# Mutating an antibody Fv against a DUF5666 domain-containing protein

The target was a DUF5666 domain-containing protein from Bacteria candidate phyla.

Target sequence: MTAGVALLLGMFVTADAASVRVRCEKRADRSKISVDGNDLAAGSYTATATSGASSVTAAAKNAVGDEVEFDFDSNANDVAAGATSIPASFIQGNAVTGSIINASGQTVASSTVGCRVKN

Starting Fv (H: heavy, L: light, each numbered sequentially; unprefixed residues are the target's): VH: QVQLQESGPGLVKPSQTLSLTCTVSAYSITSKYDYNWIRQHPGKGLEWIGYIYYDGDPYYNPSLKSRVTISRDTSKNQFSLKLSSVTAADTAVYYCARDYNNKVFDSWGQGTTLTVSS VL: DIQMTQSPSSLSASVGDRVTITCRASQNIIMFVAWYQQKPGKVPKPLIYSASTLQSGVPSRFSGSGSGTDFTLTISSLQPEDVATYFCHQTLGSGSTFGAGTKLELK

Predicted complex (target, then binder):
Amino acid sequence: MTAGVALLLGMFVTADAASVRVRCEKRADRSKISVDGNDLAAGSYTATATSGASSVTAAAKNAVGDEVEFDFDSNANDVAAGATSIPASFIQGNAVTGSIINASGQTVASSTVGCRVKN
Amino acid sequence: QVQLQESGPGLVKPSQTLSLTCTVSAYSITSKYDYNWIRQHPGKGLEWIGYIYYDGDPYYNPSLKSRVTISRDTSKNQFSLKLSSVTAADTAVYYCARDYNNKVFDSWGQGTTLTVSS
Amino acid sequence: DIQMTQSPSSLSASVGDRVTITCRASQNIIMFVAWYQQKPGKVPKPLIYSASTLQSGVPSRFSGSGSGTDFTLTISSLQPEDVATYFCHQTLGSGSTFGAGTKLELK
């Protein structure tokens, strides 16, 4: 990797493009989505999850190292543990788009995936 | 680069339980990838057996579900297949593979041949 | 359970020919198809995912198309090293399903 891309911290660091891994699972009585950002610059981020006409945005939080994780769930225990609440019917067409959004409102990574159907 | 390697007995008698292990290198099996078992019967196509989700939950091919267990050992970075009550119809090459983001199996082991013989 | 019907089961073609292999899904799978190449005695190698996205390192003569239920793998100009069996793979459902394969040979 070339020098000069990321000199702000007095250490040479090769910058990778931000990326996202999206996972989703649909059950008859549950929708579960994770949107995990990687290779992120330091700062605050949020995520959106979109399925069909439905969309939800998580509360912002700071990256830890170069990563941030967002969970969306219809299960009350997981919401109590910090997941963003979504209805059990949120996932439509067994597909989800997850996006990581920086403090300036820019989408820095996005991916569309098929969901696993359990039961 | 992730590397996967199957290990197992090669030969199993009818009615016994097949046990195979896949050792994963370069990545933790608790990172957000799914790990799959696939088999290929002699001269035939590919049959998906099941996978283990990165959180440890298994999913199985409905046609095999009654005979299959997939599990993992995170301390050894391994996941395993048990297939009970085997018959000659279970003779195949067995592969383990990593799923890239629910889109494609991007890394495969080299396969291990299982023969079920009386 | 989503069935993948792959055709033809085999074909012969000459170097330089355009080759087309199809898969039909038993229900709408949007774009969730992958394609693999398997040479004799070797493991399957990914070619294409999400119907049309080329895997890194795969020659540009390979392309994929389709959505919904009908999907196509195309080799624009067949090369001798493309002799293999090709499989489609649906990735939408609760489990993976593969087509039966297409054996491609040189004339």

All structures and binding effects described here were computed, and only experiments could confirm them.

## The light-chain loops and the target's basic residues

For H:Y100F + L:M31G, predicted affinity was about that of the starting design, which remained the template. Position H:100, in CDR-H3, made no stable contact with either ring. Glycine removed the packing of L:M31 against T112, suggesting that this CDR-L1 contact contributed little.

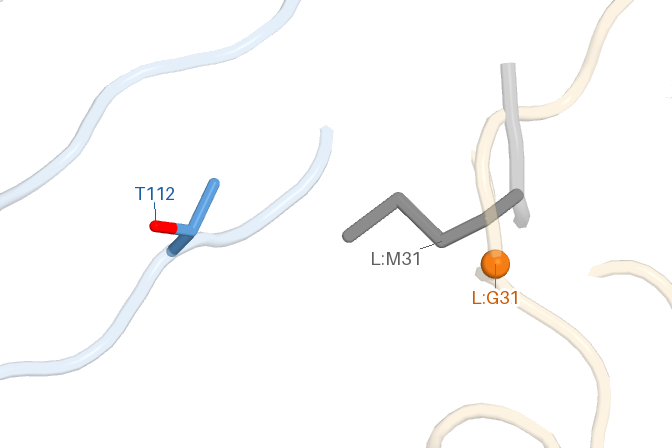
L:M31G is shown beside T112, with the old side chain gray, the new one orange and target residues blue. These views use one predicted model apiece and draw its polar contacts as dashes; the text goes by what most predictions agree on, which may be fewer bonds.

In silico, H:D34E + L:L92N raised affinity, and this variant became the template. In CDR-H1, H:D34 had formed a salt bridge with R23; the longer glutamate kept it, packed against R23 and also paired with R116. In CDR-L3, asparagine gave up the leucine's packing on N94 and only grazed N94, G114 and C115. Bridging the arginines could explain the gain, although neither mutation was tested alone.

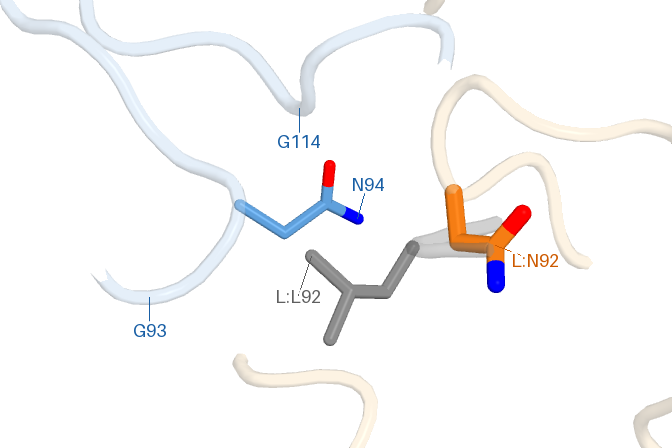
L:L92N is shown with G93, N94 and G114.

Introducing H:Y53H + H:D57L sharply lowered predicted affinity. In the template's CDR-H2, H:Y53 lay against R116 and H:D57 formed salt bridges with R27 and K118. The variant could not be placed reliably on the target, so its contacts were unknown, but leucine has no charge to offer these basic residues.

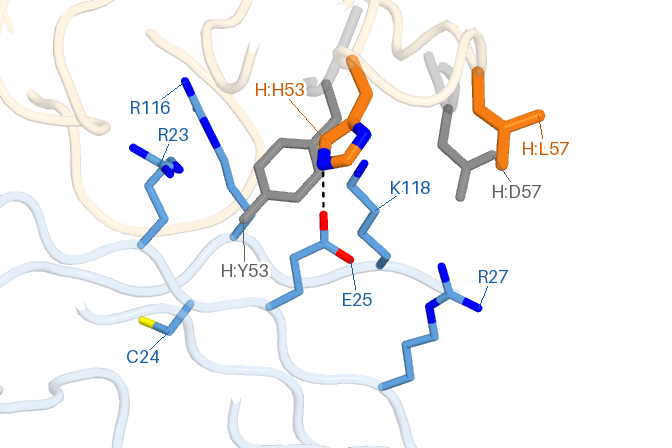
H:Y53H + H:D57L is shown with R23, E25, R27, R116 and K118.

With H:Y33H + L:N92F, the modelled complex seemed more loosely bound. Histidine preserved the tyrosine's hydrogen bond and packing with R21, while phenylalanine packed against N94, which asparagine had only brushed. These contacts did not explain the decline.

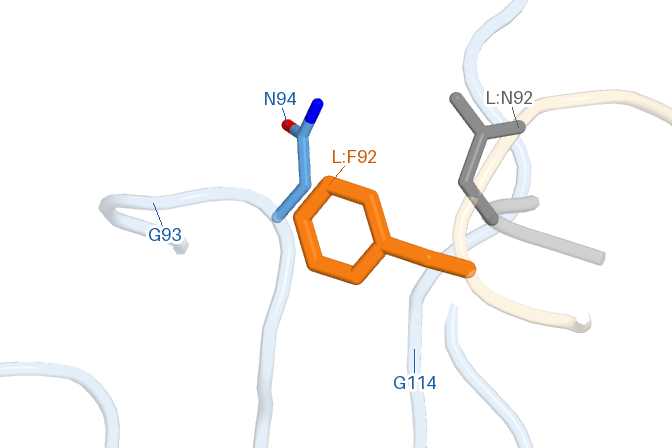
L:N92F is shown with G93, N94 and G114.

The prediction for H:Y51H + L:G93D was weaker binding than the template's. H:Y51 had packed against R116 and hydrogen-bonded to it, whereas the shorter histidine held no contact. L:G93 had made main-chain hydrogen bonds with C115 and V117, but aspartate merely grazed C115. A side chain here may have hindered the close approach of the two backbones.

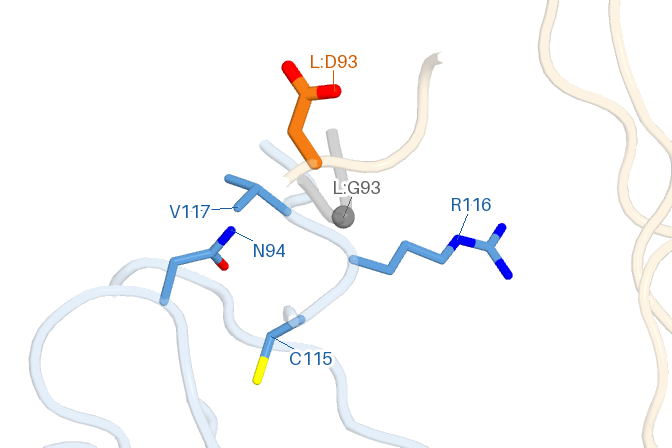
L:G93D is shown with N94, C115, R116 and V117.

The H:E34D + L:F32A variant was expected to bind far more loosely and yielded no reliable complex. It shortened the acid that had bridged R23 and R116, and removed the CDR-L1 ring that had covered A95, V113 and G114. Alanine could hardly fill that nonpolar strand surface, though the two effects could not be separated.

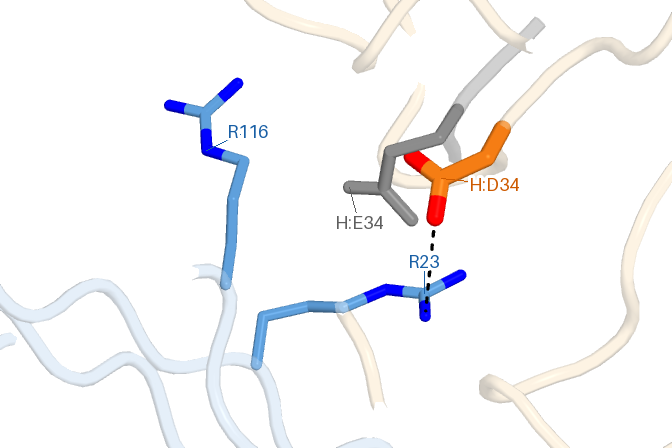
H:E34D is shown with R23 and R116.

## CDR-H2 and the neighbouring loops

For H:Y53F + H:Y59F + L:G93R + L:S94P, predicted affinity fell steeply, and the binding geometry was uncertain. In the template, H:Y53 rested on R116, and H:Y59 hydrogen-bonded to E25 and packed against K118. L:G93 paired with the backbone of C115 and V117, and L:S94 also bonded to the V117 backbone. Removing hydroxyls and constraining CDR-L3 could each have disrupted this network.

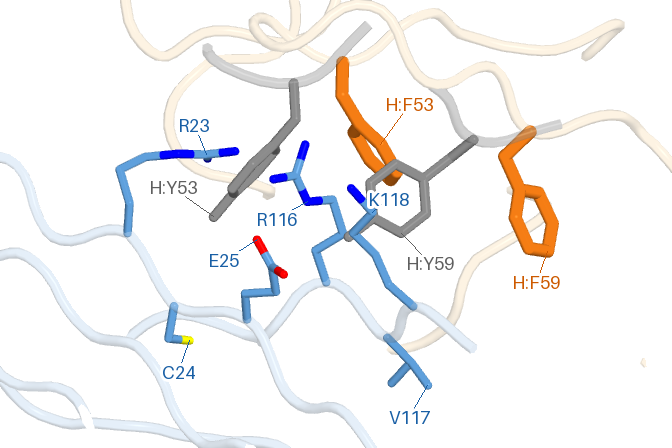
H:Y53F + H:Y59F is shown with R23, E25, R116, V117 and K118.

In silico, H:D55W + H:N101I greatly reduced affinity. H:D55 had formed a salt bridge with the target's K32, while H:N101 had packed against R21 and V22 and hydrogen-bonded to R23 and the V22 backbone. No dependable model emerged, plausibly because hydrophobic side chains could not replace these polar interactions.

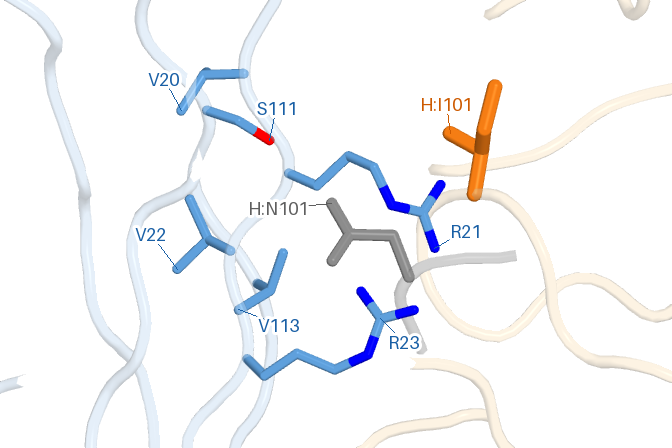
H:N101I is shown with R21, V22, R23 and S111, the variant laid onto the earlier design's pose.

Introducing H:Y54P + H:P58T raised predicted affinity, and the variant became the template. Proline lost the tyrosine's packing on R23 and only skimmed R21, while H:58 had no stable contact before or after. The binder shifted, however: H:K32 left R23 and D36 to pack against N38 and pair with D39, and H:Y100 settled on S19. The gain may have come from this repositioning, perhaps prompted by moving a proline within CDR-H2.

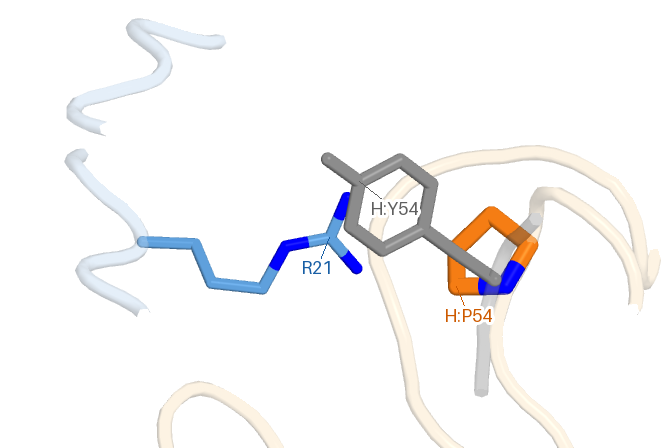
H:Y54P is shown with R21, the old binder laid onto the new pose.

With H:Y59D + L:N92L, the modelled complex seemed less tightly bound. Aspartate retained the tyrosine's packing on R116 and added a salt bridge, and leucine packed against G114, which asparagine had scarcely reached. L:M31 lost T112, but that contact had earlier seemed dispensable, so the decline had no clear explanation.

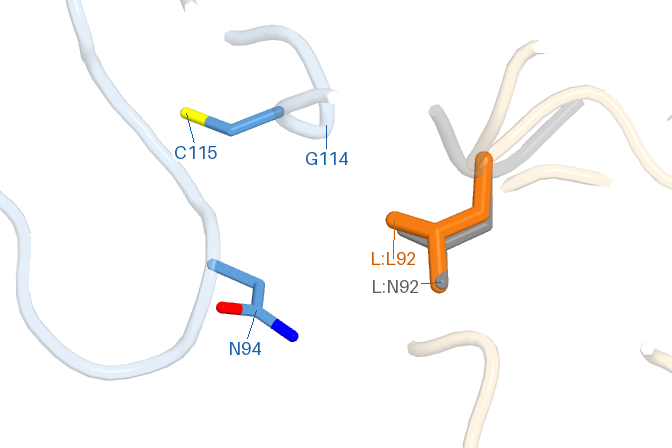
L:N92L is shown with N94, G114 and C115.

The prediction for H:P54K + H:N101W + L:F32L + L:S94E was much weaker binding, with no trustworthy pose. H:P54 and L:S94 had only brushed R21 and R116, respectively. H:N101, by contrast, had packed on R21 and hydrogen-bonded to S111 and the backbone of V20 and V22, while L:F32 covered A95 and T112 to G114. Tryptophan may have been too bulky for the polar site, and leucine too small for the nonpolar one.

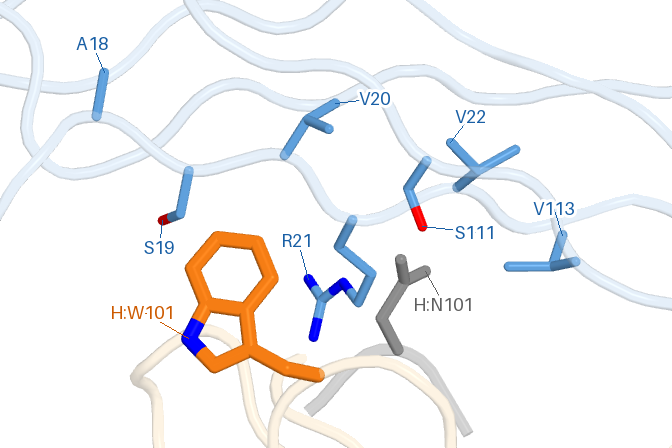
H:N101W is shown with V20, R21, V22 and S111, the variant laid onto the earlier design's pose.

The H:Y33T + H:P54Y + H:Y59D + L:N92L variant was expected to bind far more tightly and became the template. Threonine grazed R21 as tyrosine had, and the restored H:Y54 held no stable contact. H:D59 gave up packing on R116 for slight contact with V117 and K118, while L:L92 packed against N94. The binder shifted again: H:Y100 left S19, and H:K32 exchanged N38 and D39 for salt bridges with D36, E69 and D71.

Seating a lysine in this acidic cluster plausibly drove the gain. Since H:Y59D + L:N92L alone had lowered predicted affinity, the difference lay in adding H:Y33T + H:P54Y, whose separate roles remained unresolved.

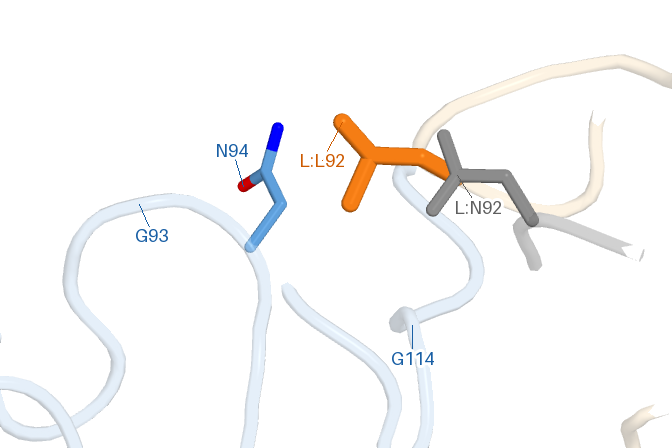
L:N92L is shown with G93, N94 and G114.

## CDR-H3 and the CDR-L1 contact patch

For H:N36W + L:F32Y, predicted affinity dropped far below the template's. Tryptophan packed against R116, which asparagine had scarcely touched, and tyrosine kept the ring's contacts with A95 and T112 to G114. Although H:D99 gained a salt bridge with R116, H:N102 lost its hydrogen bond to R23, L:G93 its backbone bond to C115, and H:D57 its packing on K118. The added bulk may have displaced neighbouring loops.

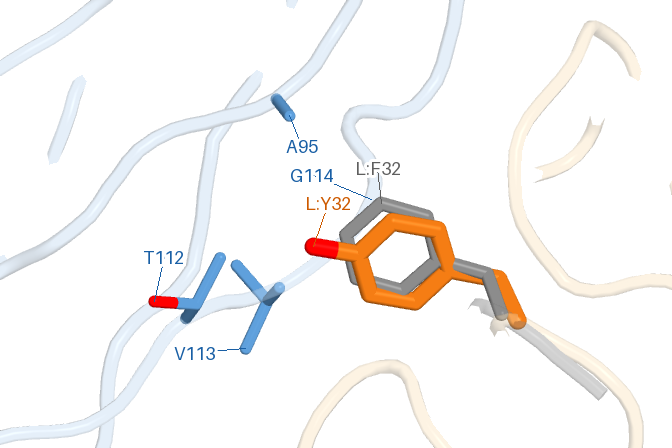
L:F32Y is shown with A95, T112, V113 and G114.

In silico, H:D55E + H:N102D lowered affinity. Glutamate lost the salt bridge from H:D55 to the target's K32. H:N102 had hydrogen-bonded to R23 and the V22 backbone; aspartate instead paired with R23 and R116 and packed on V113. H:D99 also gained R116, but H:D57 lost its bridge to R27 and packing on K118, and L:S94 left V117. The new charge pairs apparently did not compensate for these losses.

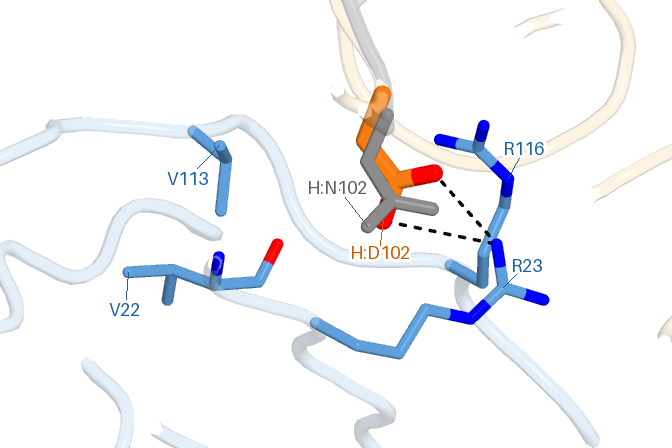
H:N102D is shown with V22, R23, V113 and R116.

Introducing H:Y100N + L:F32L reduced predicted affinity. H:Y100 had by now come to pack against R21 and hydrogen-bond to it, and asparagine kept only the main-chain bond. Leucine retained T112 but lost A95, V113 and G114. H:K32 lost D71, and H:D57 moved from R27 and K118 to R23. Both rings seemed to cover surface that smaller side chains could not.

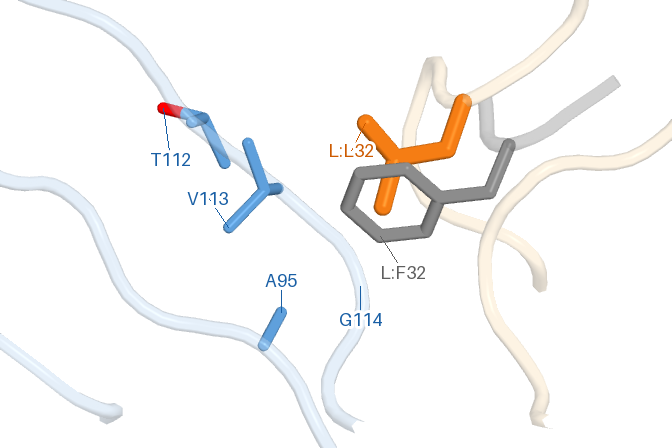
L:F32L is shown with A95, T112, V113 and G114.

With H:Y51H + H:Y100N + H:N102R + L:L92R, the computed complex seemed far more loosely bound, and its arrangement was uncertain. The mutations replaced the tyrosines lying against R116 and R21, the asparagine bonded to V22 and R23, and the leucine resting on N94. An arginine beside R23 would probably have been repelled as well.

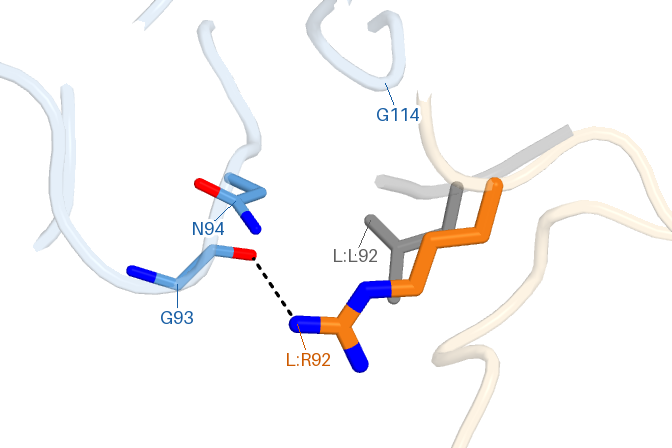
L:L92R is shown with G93, N94 and G114.

The prediction for H:T33D + H:Y51R + L:I30R + L:F32M was much weaker binding. H:D33 turned a slight contact with R21 into a salt bridge, and L:R30 packed on A95, which isoleucine had only grazed. However, H:R51 lost the tyrosine's contact with R116, and L:M32 kept T112 and V113 but not A95 or G114. The binder shifted, separating H:E34 from R116 and H:K32 from D71. Positive charge near R116 may have contributed.

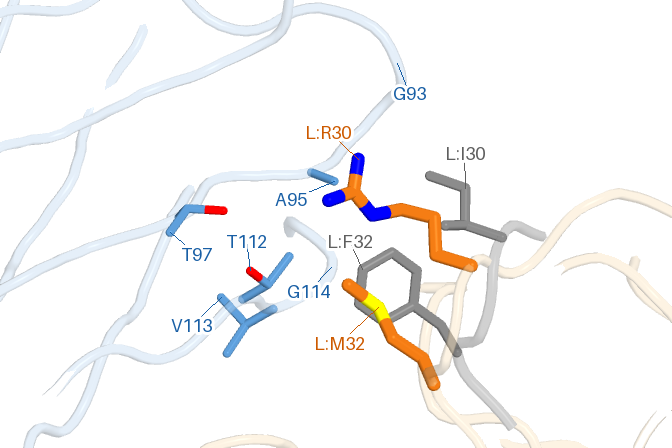
L:I30R + L:F32M is shown with G93, A95, T112, V113 and G114.

## The interface as a whole

The best design came from the H:Y33T + H:P54Y + H:Y59D + L:N92L variant. After reversions, it differed from the start by H:Y33T + H:D34E + H:P58T + H:Y59D. It had a confidently modelled interface and was predicted to bind far more tightly than the starting Fv.

Final sequence: VH: QVQLQESGPGLVKPSQTLSLTCTVSAYSITSKTEYNWIRQHPGKGLEWIGYIYYDGDTDYNPSLKSRVTISRDTSKNQFSLKLSSVTAADTAVYYCARDYNNKVFDSWGQGTTLTVSS VL: DIQMTQSPSSLSASVGDRVTITCRASQNIIMFVAWYQQKPGKVPKPLIYSASTLQSGVPSRFSGSGSGTDFTLTISSLQPEDVATYFCHQTLGSGSTFGAGTKLELK

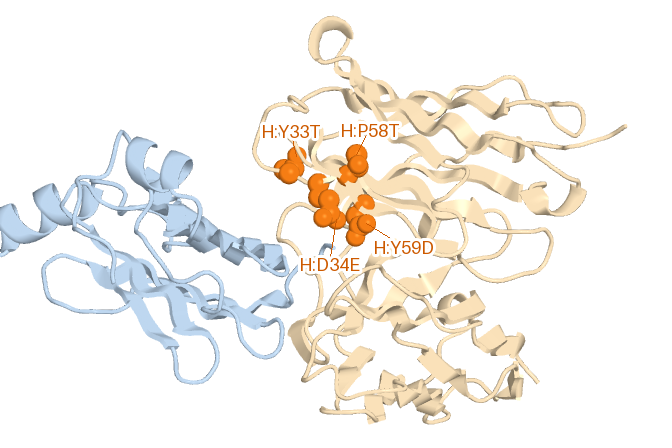
The final complex is shown with the target pale blue, the binder pale orange and side chains that differ from the start as orange spheres.

Because mutations were always combined, preferences at single positions remained inferences. The predictions favored complementary charges in specific places: lysine at H:32 for D36, E69 and D71, glutamate at H:34 between R23 and R116, and aspartates at H:55 for the target's K32 and at H:57 for R27 and K118.

They also favored tyrosines at H:51, H:53 and H:100 against R116, R23 and R21, and phenylalanine at L:32 over A95 and T112 to G114. Asparagines suited H:101 and H:102 along the strand bearing V22, and glycine at L:93 allowed backbone pairing with C115. Preferences at H:54, H:59 and L:92 appeared to depend on the surrounding sequence.

The modelled results argued against shrinking the contacting rings, adding bulk at H:36, H:101 or L:93, and placing arginine near R23 or R116. An extra salt bridge did not ensure higher predicted affinity, and the favored variants were those in which the charged and aromatic contacts held together.